# Designing a minibinder against a recombinase catalytic domain

The target is a resolvase/invertase-type recombinase catalytic domain-containing protein from Carbonactinospora thermoautotrophica, and the binder is an 85-residue miniprotein. All structures and outcomes here are predicted by a model, and none is measured.

Target sequence: MIPAIALAGRPTVGRGLDDTLVLPTHPLAVVGYLRSLHWSEQQWQTWERRLRGAAFELGLNLTEIIASRDVSSLTDGCPRINQILDIIRLGQAHGVLTLADYSFAWDREIVRRTVARIRQAGGFVEYVYGRAPLLL

Starting design: EESEEEEEEEEELIEEIEFMFEMFQERIEYLLAKGKLTPEELSSKTSRFLKKVLKRVPGSLREFFKTLSPRLYEFYERILSLLKQ

The predicted pose of the binder on its target:
Amino acid sequence: MIPAIALAGRPTVGRGLDDTLVLPTHPLAVVGYLRSLHWSEQQWQTWERRLRGAAFELGLNLTEIIASRDVSSLTDGCPRINQILDIIRLGQAHGVLTLADYSFAWDREIVRRTVARIRQAGGFVEYVYGRAPLLL
Amino acid sequence: EESEEEEEEEEELIEEIEFMFEMFQERIEYLLAKGKLTPEELSSKTSRFLKKVLKRVPGSLREFFKTLSPRLYEFYERILSLLKQ
């Protein structure tokens, strides 16, 4: 069996000799997610940079960052989450990278349902700051 | 090396705590604007938040907590000021 590693989401598995003279390291693609109602432009740049740095450190291919900037982000019907789900369902990303679980919402049940929806779509969720308890 | 590793861990922890404060402040301001937060609820949420922050700071990083103390106190004082309105 060809190593299921590349198929199971592990990033680097070499293949045959001629096509592996430069062994491909194809990191898993992730969509970044950031949410705030009132960040300044400088705060957005700061946390965007942190997300990109974390993706690099984790060996993930951060394909784009999707941002929620209004109160619709606090609900199950968040348009930006629906956009992320579509990206994952189309196979354009393997998961979501965000700073913490409370980046999804302040309501614990909304966070849990959002993560469940991402996983049901076949994606993983990764947090820069680990899986901290919901703080809000 | 261990010293370099400790400095990187401290920087990451500081960034995480700053993020926690920004998101908590945003939530509190949102709830206050909606008129859904009594003074007792604000005090309780703030106490629980500060306890969660302190759980993130291991004993070996206590000096970093002292470095963040003015910011923690500024935030806490701002919340107390909002309670007086």

The binder lies against the target mainly through its first helix. At one end, binder Glu12 and Glu15 form salt bridges with target Arg50. In the middle, binder Phe19 sits among target Trp39, Trp47, Leu99, Tyr102 and Tyr129, while binder Glu22 hydrogen-bonds to both tryptophans. Farther along, binder Glu26 meets target Arg35, Ser36 and Leu37, and binder Arg27 and Tyr30 rest on target Trp106. From the second helix, binder Lys52 reaches target Leu134 and Leu135.

Each step makes substitutions in the parent, the best design so far, and is compared with it.

## 1. Glu15Val/Glu22Tyr

This pair ranks worse than the starting design, which remains the parent. Val15 packs on target Trp47 but gives up the salt bridge to Arg50. Tyr22 only grazes target Trp39 and Gln43, whereas glutamate accepted hydrogen bonds from the Trp39 and Trp47 indoles. Either polar loss could contribute.

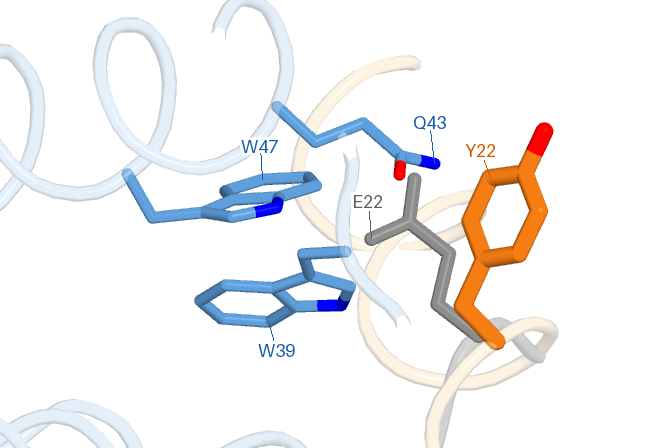
Glu22Tyr beside target Trp39, Gln43 and Trp47, with the old side chain gray, the new one orange and the target's residues blue. Here and below, any dashes link polar atoms that lie close in one sampled model; the text counts only contacts that most of the models share.

## 2. Arg27His/Arg48Trp

These substitutions are predicted to stabilize the complex, and the design becomes the parent. His27 keeps arginine's packing on target Trp106, though not on Leu136. On the second helix, Arg48 had no consistent partner, but Trp48 lies against target Trp106, Leu134 and Leu135. Covering that hydrophobic patch with a broad ring is a plausible source of the gain, although neither change is tested alone.

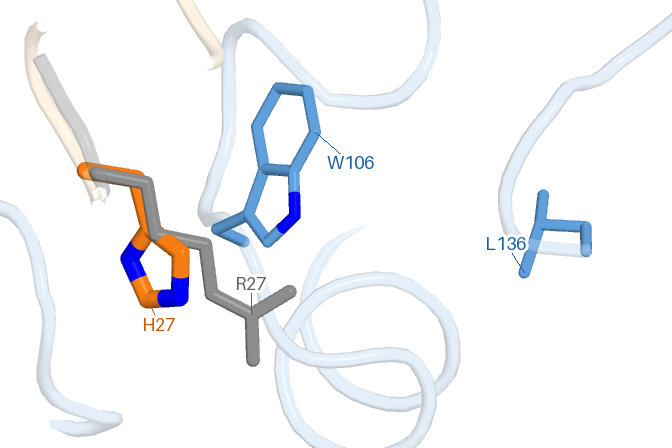
Arg27His with target Trp106 and Leu136.

## 3. Glu16Asp/Glu22Pro

The design ranks far worse and is dropped. The model cannot place it reliably, so its contacts are unknown. In the parent, Glu16 packs on target Tyr129, and Glu22 hydrogen-bonds to target Gln43 and Trp47. Proline cannot make those side-chain bonds and probably distorts the interface helix too.

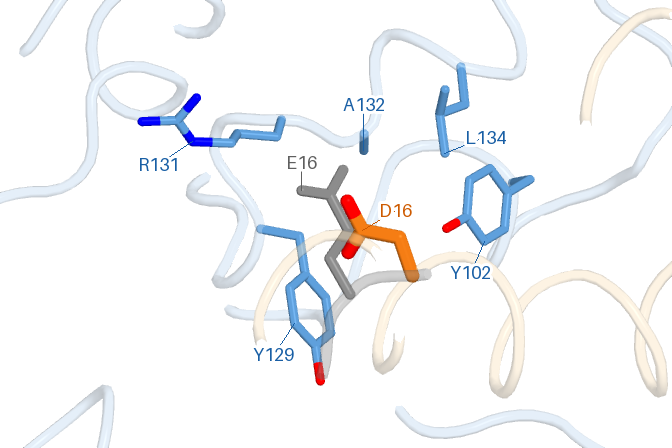
Glu16Asp near target Tyr102, Tyr129 and Ala132.

## 4. Glu15Asp/Glu22Arg

The parent stays, as this pair ranks worse. Asp15 retains the salt bridge to target Arg50 and the hydrogen bond to Tyr129, losing only its packing on Trp47. Arg22 merely brushes target Gln43 and Trp47. Arginine is a hydrogen-bond donor, so it is likely a poor partner for an indole NH, which needs an acceptor.

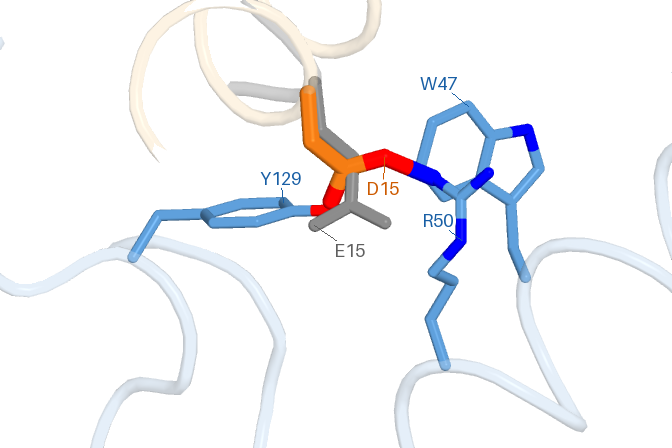
Glu15Asp with target Trp47, Arg50 and Tyr129.

## 5. Phe19Met/Lys52Gln

A large destabilization is predicted, and neither substitution is kept. Met19 touches the same target pocket residues as phenylalanine, and Gln52 still packs on target Leu134, so the local contacts explain little. Elsewhere, binder Glu22 and Glu26 lose hydrogen bonds to target Trp47 and Ser36. A flexible methionine may seat the helix less firmly than a flat ring.

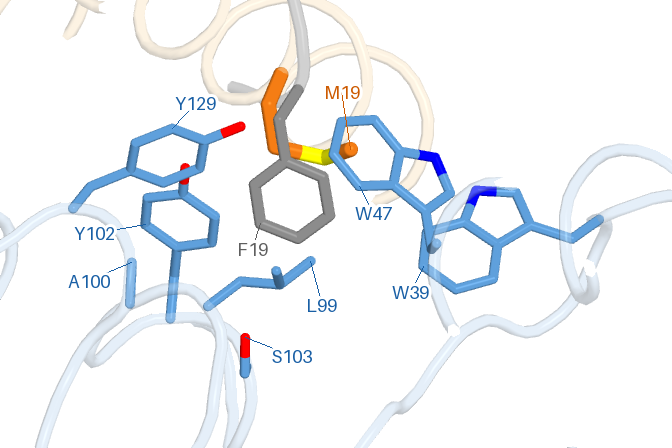
Phe19Met among target Trp39, Trp47, Leu99, Tyr102 and Tyr129.

## 6. Glu15Asp/Phe19Gln

This combination ranks far worse and is discarded. Gln19 hydrogen-bonds to target Trp39 but loses Leu99, Tyr102 and Tyr129, and the binder shifts position. Asp15 now contacts only target Arg50. The same aspartate accompanies a smaller decline in step 4, which points toward the polar amide in a largely aromatic pocket as the greater problem.

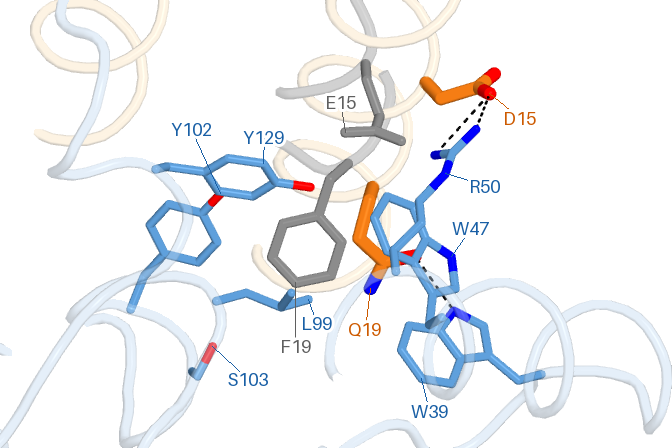
Phe19Gln and Glu15Asp with target Trp39, Trp47, Arg50, Tyr102 and Tyr129.

## 7. Met20Val/Glu26Phe

Ranking far worse, this design leaves the parent in place. No dependable binding arrangement emerges. The parent's Met20 reaches target Tyr102 and Leu134, which may be too far for valine. Its Glu26 hydrogen-bonds to target Ser36 and the Leu37 backbone, something a phenyl ring cannot do.

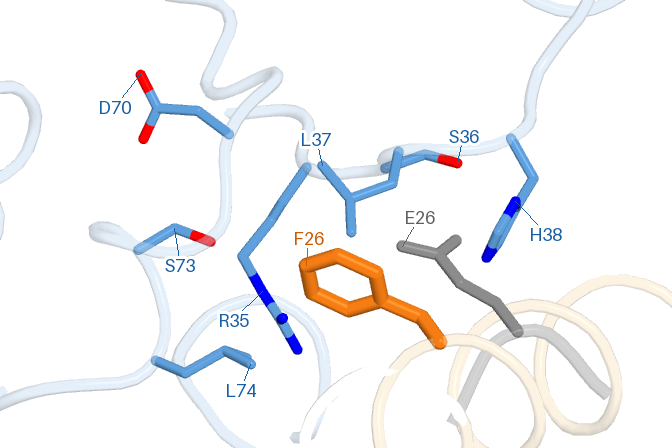
Glu26Phe near target Arg35, Ser36, Leu37 and His38.

## 8. Glu16Arg/Lys52Asn

The pair is predicted to destabilize the complex greatly and is not carried forward. Arg16 keeps glutamate's packing on target Tyr129 and adds Ala132. The shorter Asn52 only skims target Leu134 and Leu135, where lysine lay against Leu134. Binder Trp48 also loses target Trp106, so the second helix may sit less snugly.

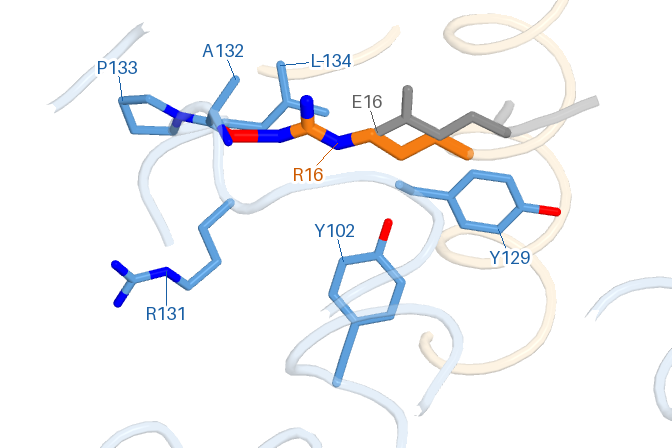
Glu16Arg beside target Tyr129, Arg131 and Ala132.

## 9. Glu15Met/Lys52Glu

The ranking is essentially unchanged, so the parent is retained. Met15 packs on target Trp47 and Arg50, without glutamate's salt bridge or its hydrogen bond to Tyr129. Glu52 still rests on target Leu134 despite the reversed charge. Unless the two effects cancel, neither original charge seems essential.

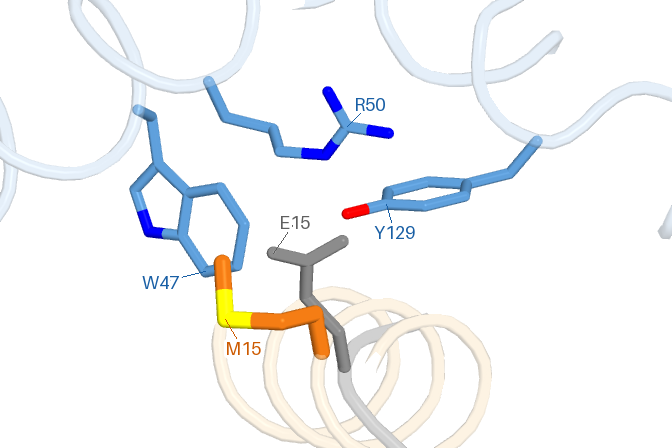
Glu15Met with target Trp47, Arg50 and Tyr129.

## 10. Glu12Leu/Glu22Asp

These changes rank far worse and are set aside. Leu12 loses the salt bridge to target Arg50 and makes little contact of its own. Asp22 keeps the hydrogen bond to target Gln43 but neither bonds to nor packs on Trp47. The charge at 22 is conserved, so the missing methylene may leave the carboxylate short of the ring.

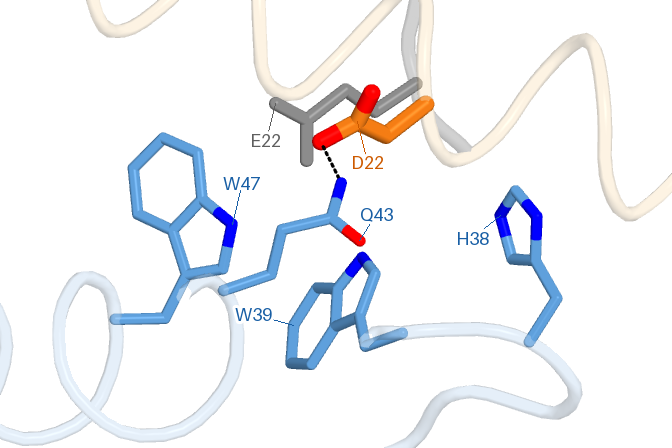
Glu22Asp near target Trp39, Gln43 and Trp47.

## 11. Phe19Tyr/Tyr30Glu

This design ranks better and takes over as the parent. Tyr19 preserves phenylalanine's pocket contacts and adds a hydrogen bond to target Ser103. Glu30, like the tyrosine it replaces, packs on target Leu37 and Leu74, but it also hydrogen-bonds to Ser72 and Ser73, including the latter's backbone.

Nearby, binder His27 gains a hydrogen bond to target Ser73, and binder Glu26 regains its starting salt bridge with target Arg35. Both substitutions appear to add polar partners while preserving most of the packing, and their shares of the gain cannot be separated.

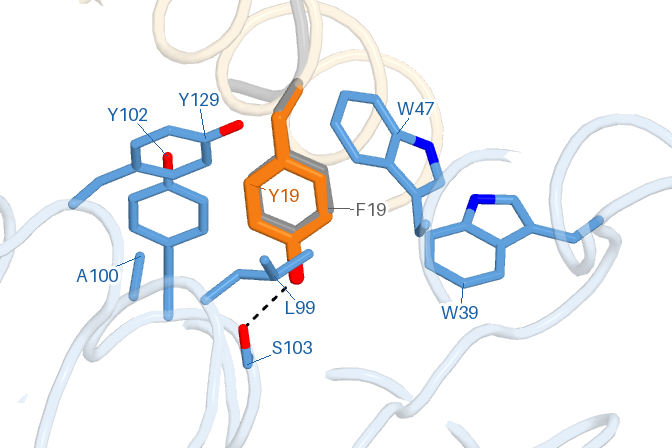
Phe19Tyr among target Trp39, Trp47, Leu99, Tyr102, Ser103 and Tyr129.

## 12. Glu16Gln/Phe24Tyr

The result ranks worse, and the parent holds. Gln16 adds a hydrogen bond to the backbone of target Tyr129, and Tyr24 packs on target Trp106 as phenylalanine did. Neither explains the decline directly. It may reflect losses elsewhere, since binder Trp48 leaves target Trp106 and Leu135, and binder Glu22 loses its bond to target Trp39.

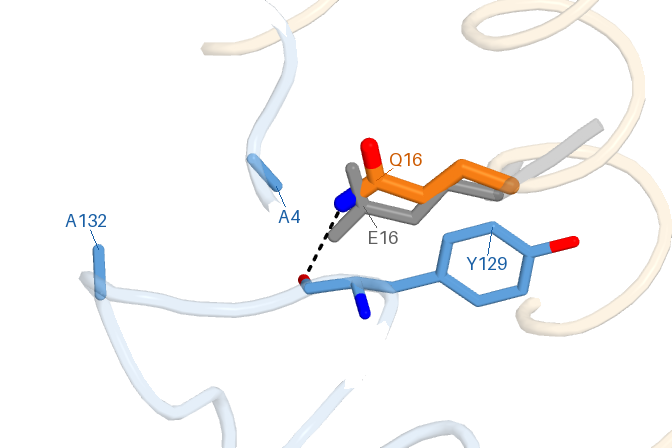
Glu16Gln with target Ala4, Tyr129 and Ala132.

## 13. Glu12Pro/His27Tyr

Predicted to destabilize the complex, this pair is not adopted. Glu12 has little target contact in this parent, so proline removes little directly, though it may disturb the helix. Tyr27 keeps target Trp106 and adds Leu74, but gives up histidine's hydrogen bond to Ser73. More packing may not make up for that bond.

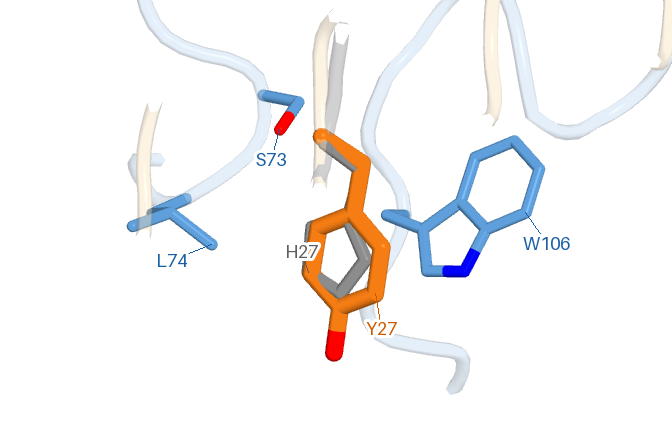
His27Tyr beside target Ser73, Leu74 and Trp106.

## 14. Glu26Asp/Arg56Lys

Both substitutions conserve charge, yet the design ranks worse and is dropped. Asp26 keeps the hydrogen bond to the target Leu37 backbone and finds His38, but loses the Arg35 salt bridge and the Ser36 hydrogen bond. Lys56 still bonds to the target Ala132 backbone, without arginine's packing. Reach and shape seem to matter beyond charge.

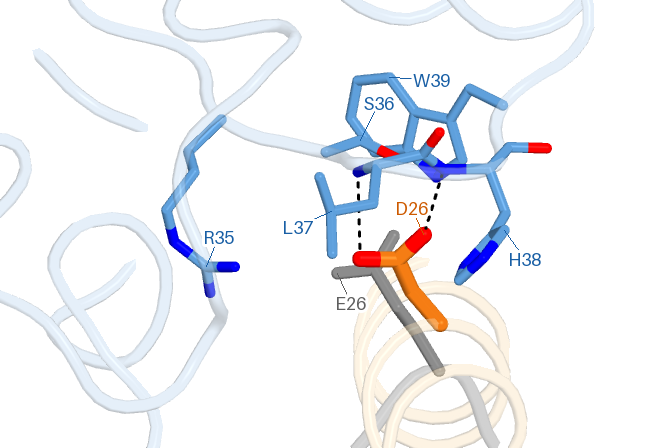
Glu26Asp with target Arg35, Ser36, Leu37 and His38.

## 15. Tyr19Leu/His27Ile

The model predicts a much less stable complex, so the parent continues. Leu19 loses packing on target Trp39 and the hydrogen bond to Ser103. Ile27 stays on target Trp106 but cannot bond to Ser73. Binder Trp48 and Lys52 also shed contacts, suggesting that the smaller aliphatic groups loosen the fit more widely.

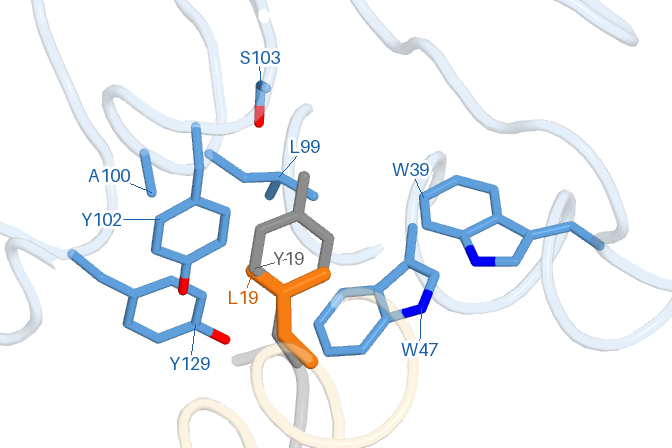
Tyr19Leu among target Trp39, Trp47, Tyr102, Ser103 and Tyr129.

## 16. Met20Asn/Glu22Leu

This variant ranks worse and goes no further. Asn20 trades methionine's packing on target Tyr102 and Leu134 for hydrogen bonding to Tyr102. Leu22 packs on target Trp39 and Trp47 but forfeits glutamate's bonds to them and to Gln43. The sites seem to prefer their original chemistry, nonpolar at 20 and polar at 22.

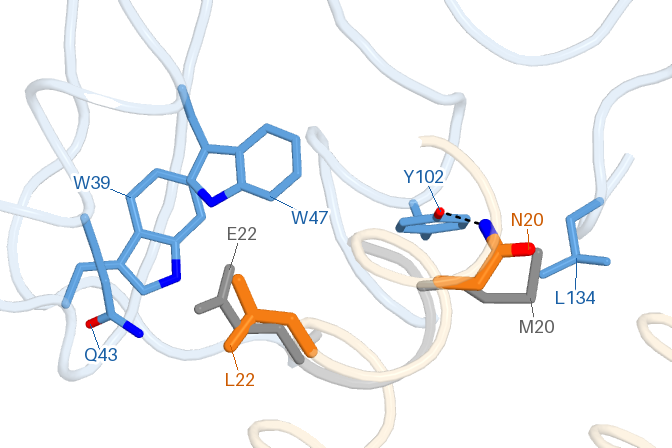
Glu22Leu and Met20Asn with target Trp39, Gln43, Trp47, Tyr102 and Leu134.

## 17. Leu13Met/Leu31Met

The parent is kept because the pair ranks worse. Position 13 has no lasting target contact with either residue, and Met31 packs on target Leu74 as leucine did, so these contacts offer no explanation. Indirect effects are possible, as binder Trp48 loses target Trp106 and the salt bridge to target Arg50 passes from binder Glu15 to Glu18.

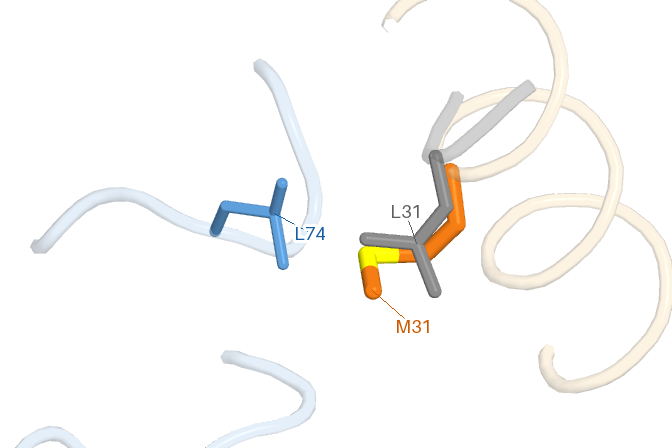
Leu31Met beside target Leu74.

## 18. His27Val/Glu30Ile

These substitutions rank far worse and are not retained. Val27 and Ile30 both pack on target Trp106, and Ile30 keeps Leu37 and Leu74, but their hydrogen bonds to target Ser72 and Ser73 are gone. The serine loop probably favors polar partners, and β-branched residues are also less comfortable in a helix.

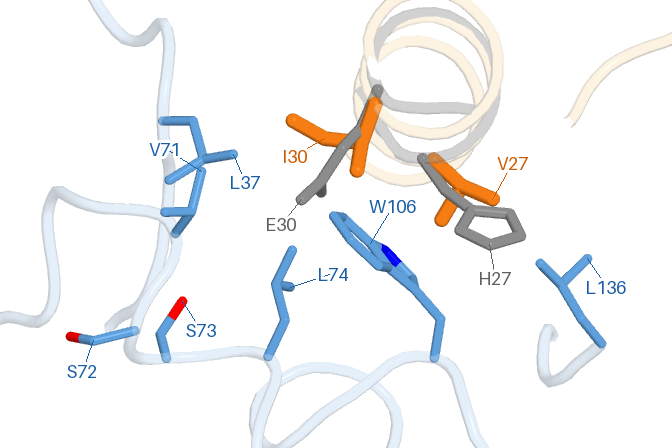
Glu30Ile and His27Val with target Leu37, Ser72, Ser73, Leu74 and Trp106.

## The best design

The best design comes from step 11 and carries Phe19Tyr/Arg27His/Tyr30Glu/Arg48Trp. It ranks better than the starting design, and its interface is predicted with confidence.

Final sequence: EESEEEEEEEEELIEEIEYMFEMFQEHIEELLAKGKLTPEELSSKTSWFLKKVLKRVPGSLREFFKTLSPRLYEFYERILSLLKQ

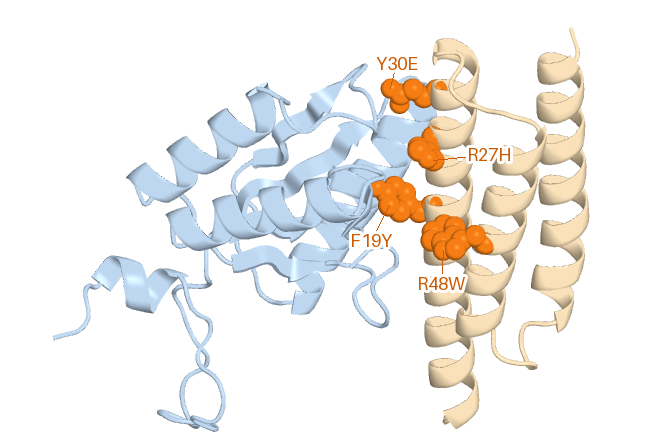
The whole final complex, with the target pale blue, the binder pale orange and side chains that differ from the start shown as orange spheres.

## What this target wants from a binder

Because substitutions come in pairs, preferences at single positions are inferences. The predictions favor an aromatic ring at binder position 19, in the pocket formed by target Trp39, Trp47, Leu99, Tyr102 and Tyr129, with tyrosine also reaching Ser103. Binder Met20, Met23, Phe24 and Trp48 extend this nonpolar core toward target Trp106, Leu134 and Leu135, and binder Arg56 meets the target Ala132 backbone.

Around the core, the predictions favor polar side chains with enough reach. Binder Glu22 accepts hydrogen bonds from target Trp39, Gln43 and Trp47, and binder Glu26 engages target Arg35 through Leu37. Binder His27 and Glu30 complement the target's Ser72 and Ser73 loop. The charges at binder positions 15 and 52 look more negotiable, though only the Met15 and Glu52 pairing holds level.

The predictions argue against nonaromatic residues at binder position 19, aspartate in place of glutamate at 22 or 26, proline in the interface helix, and trading the hydrogen bonds at 22, 26, 27 or 30 for packing alone.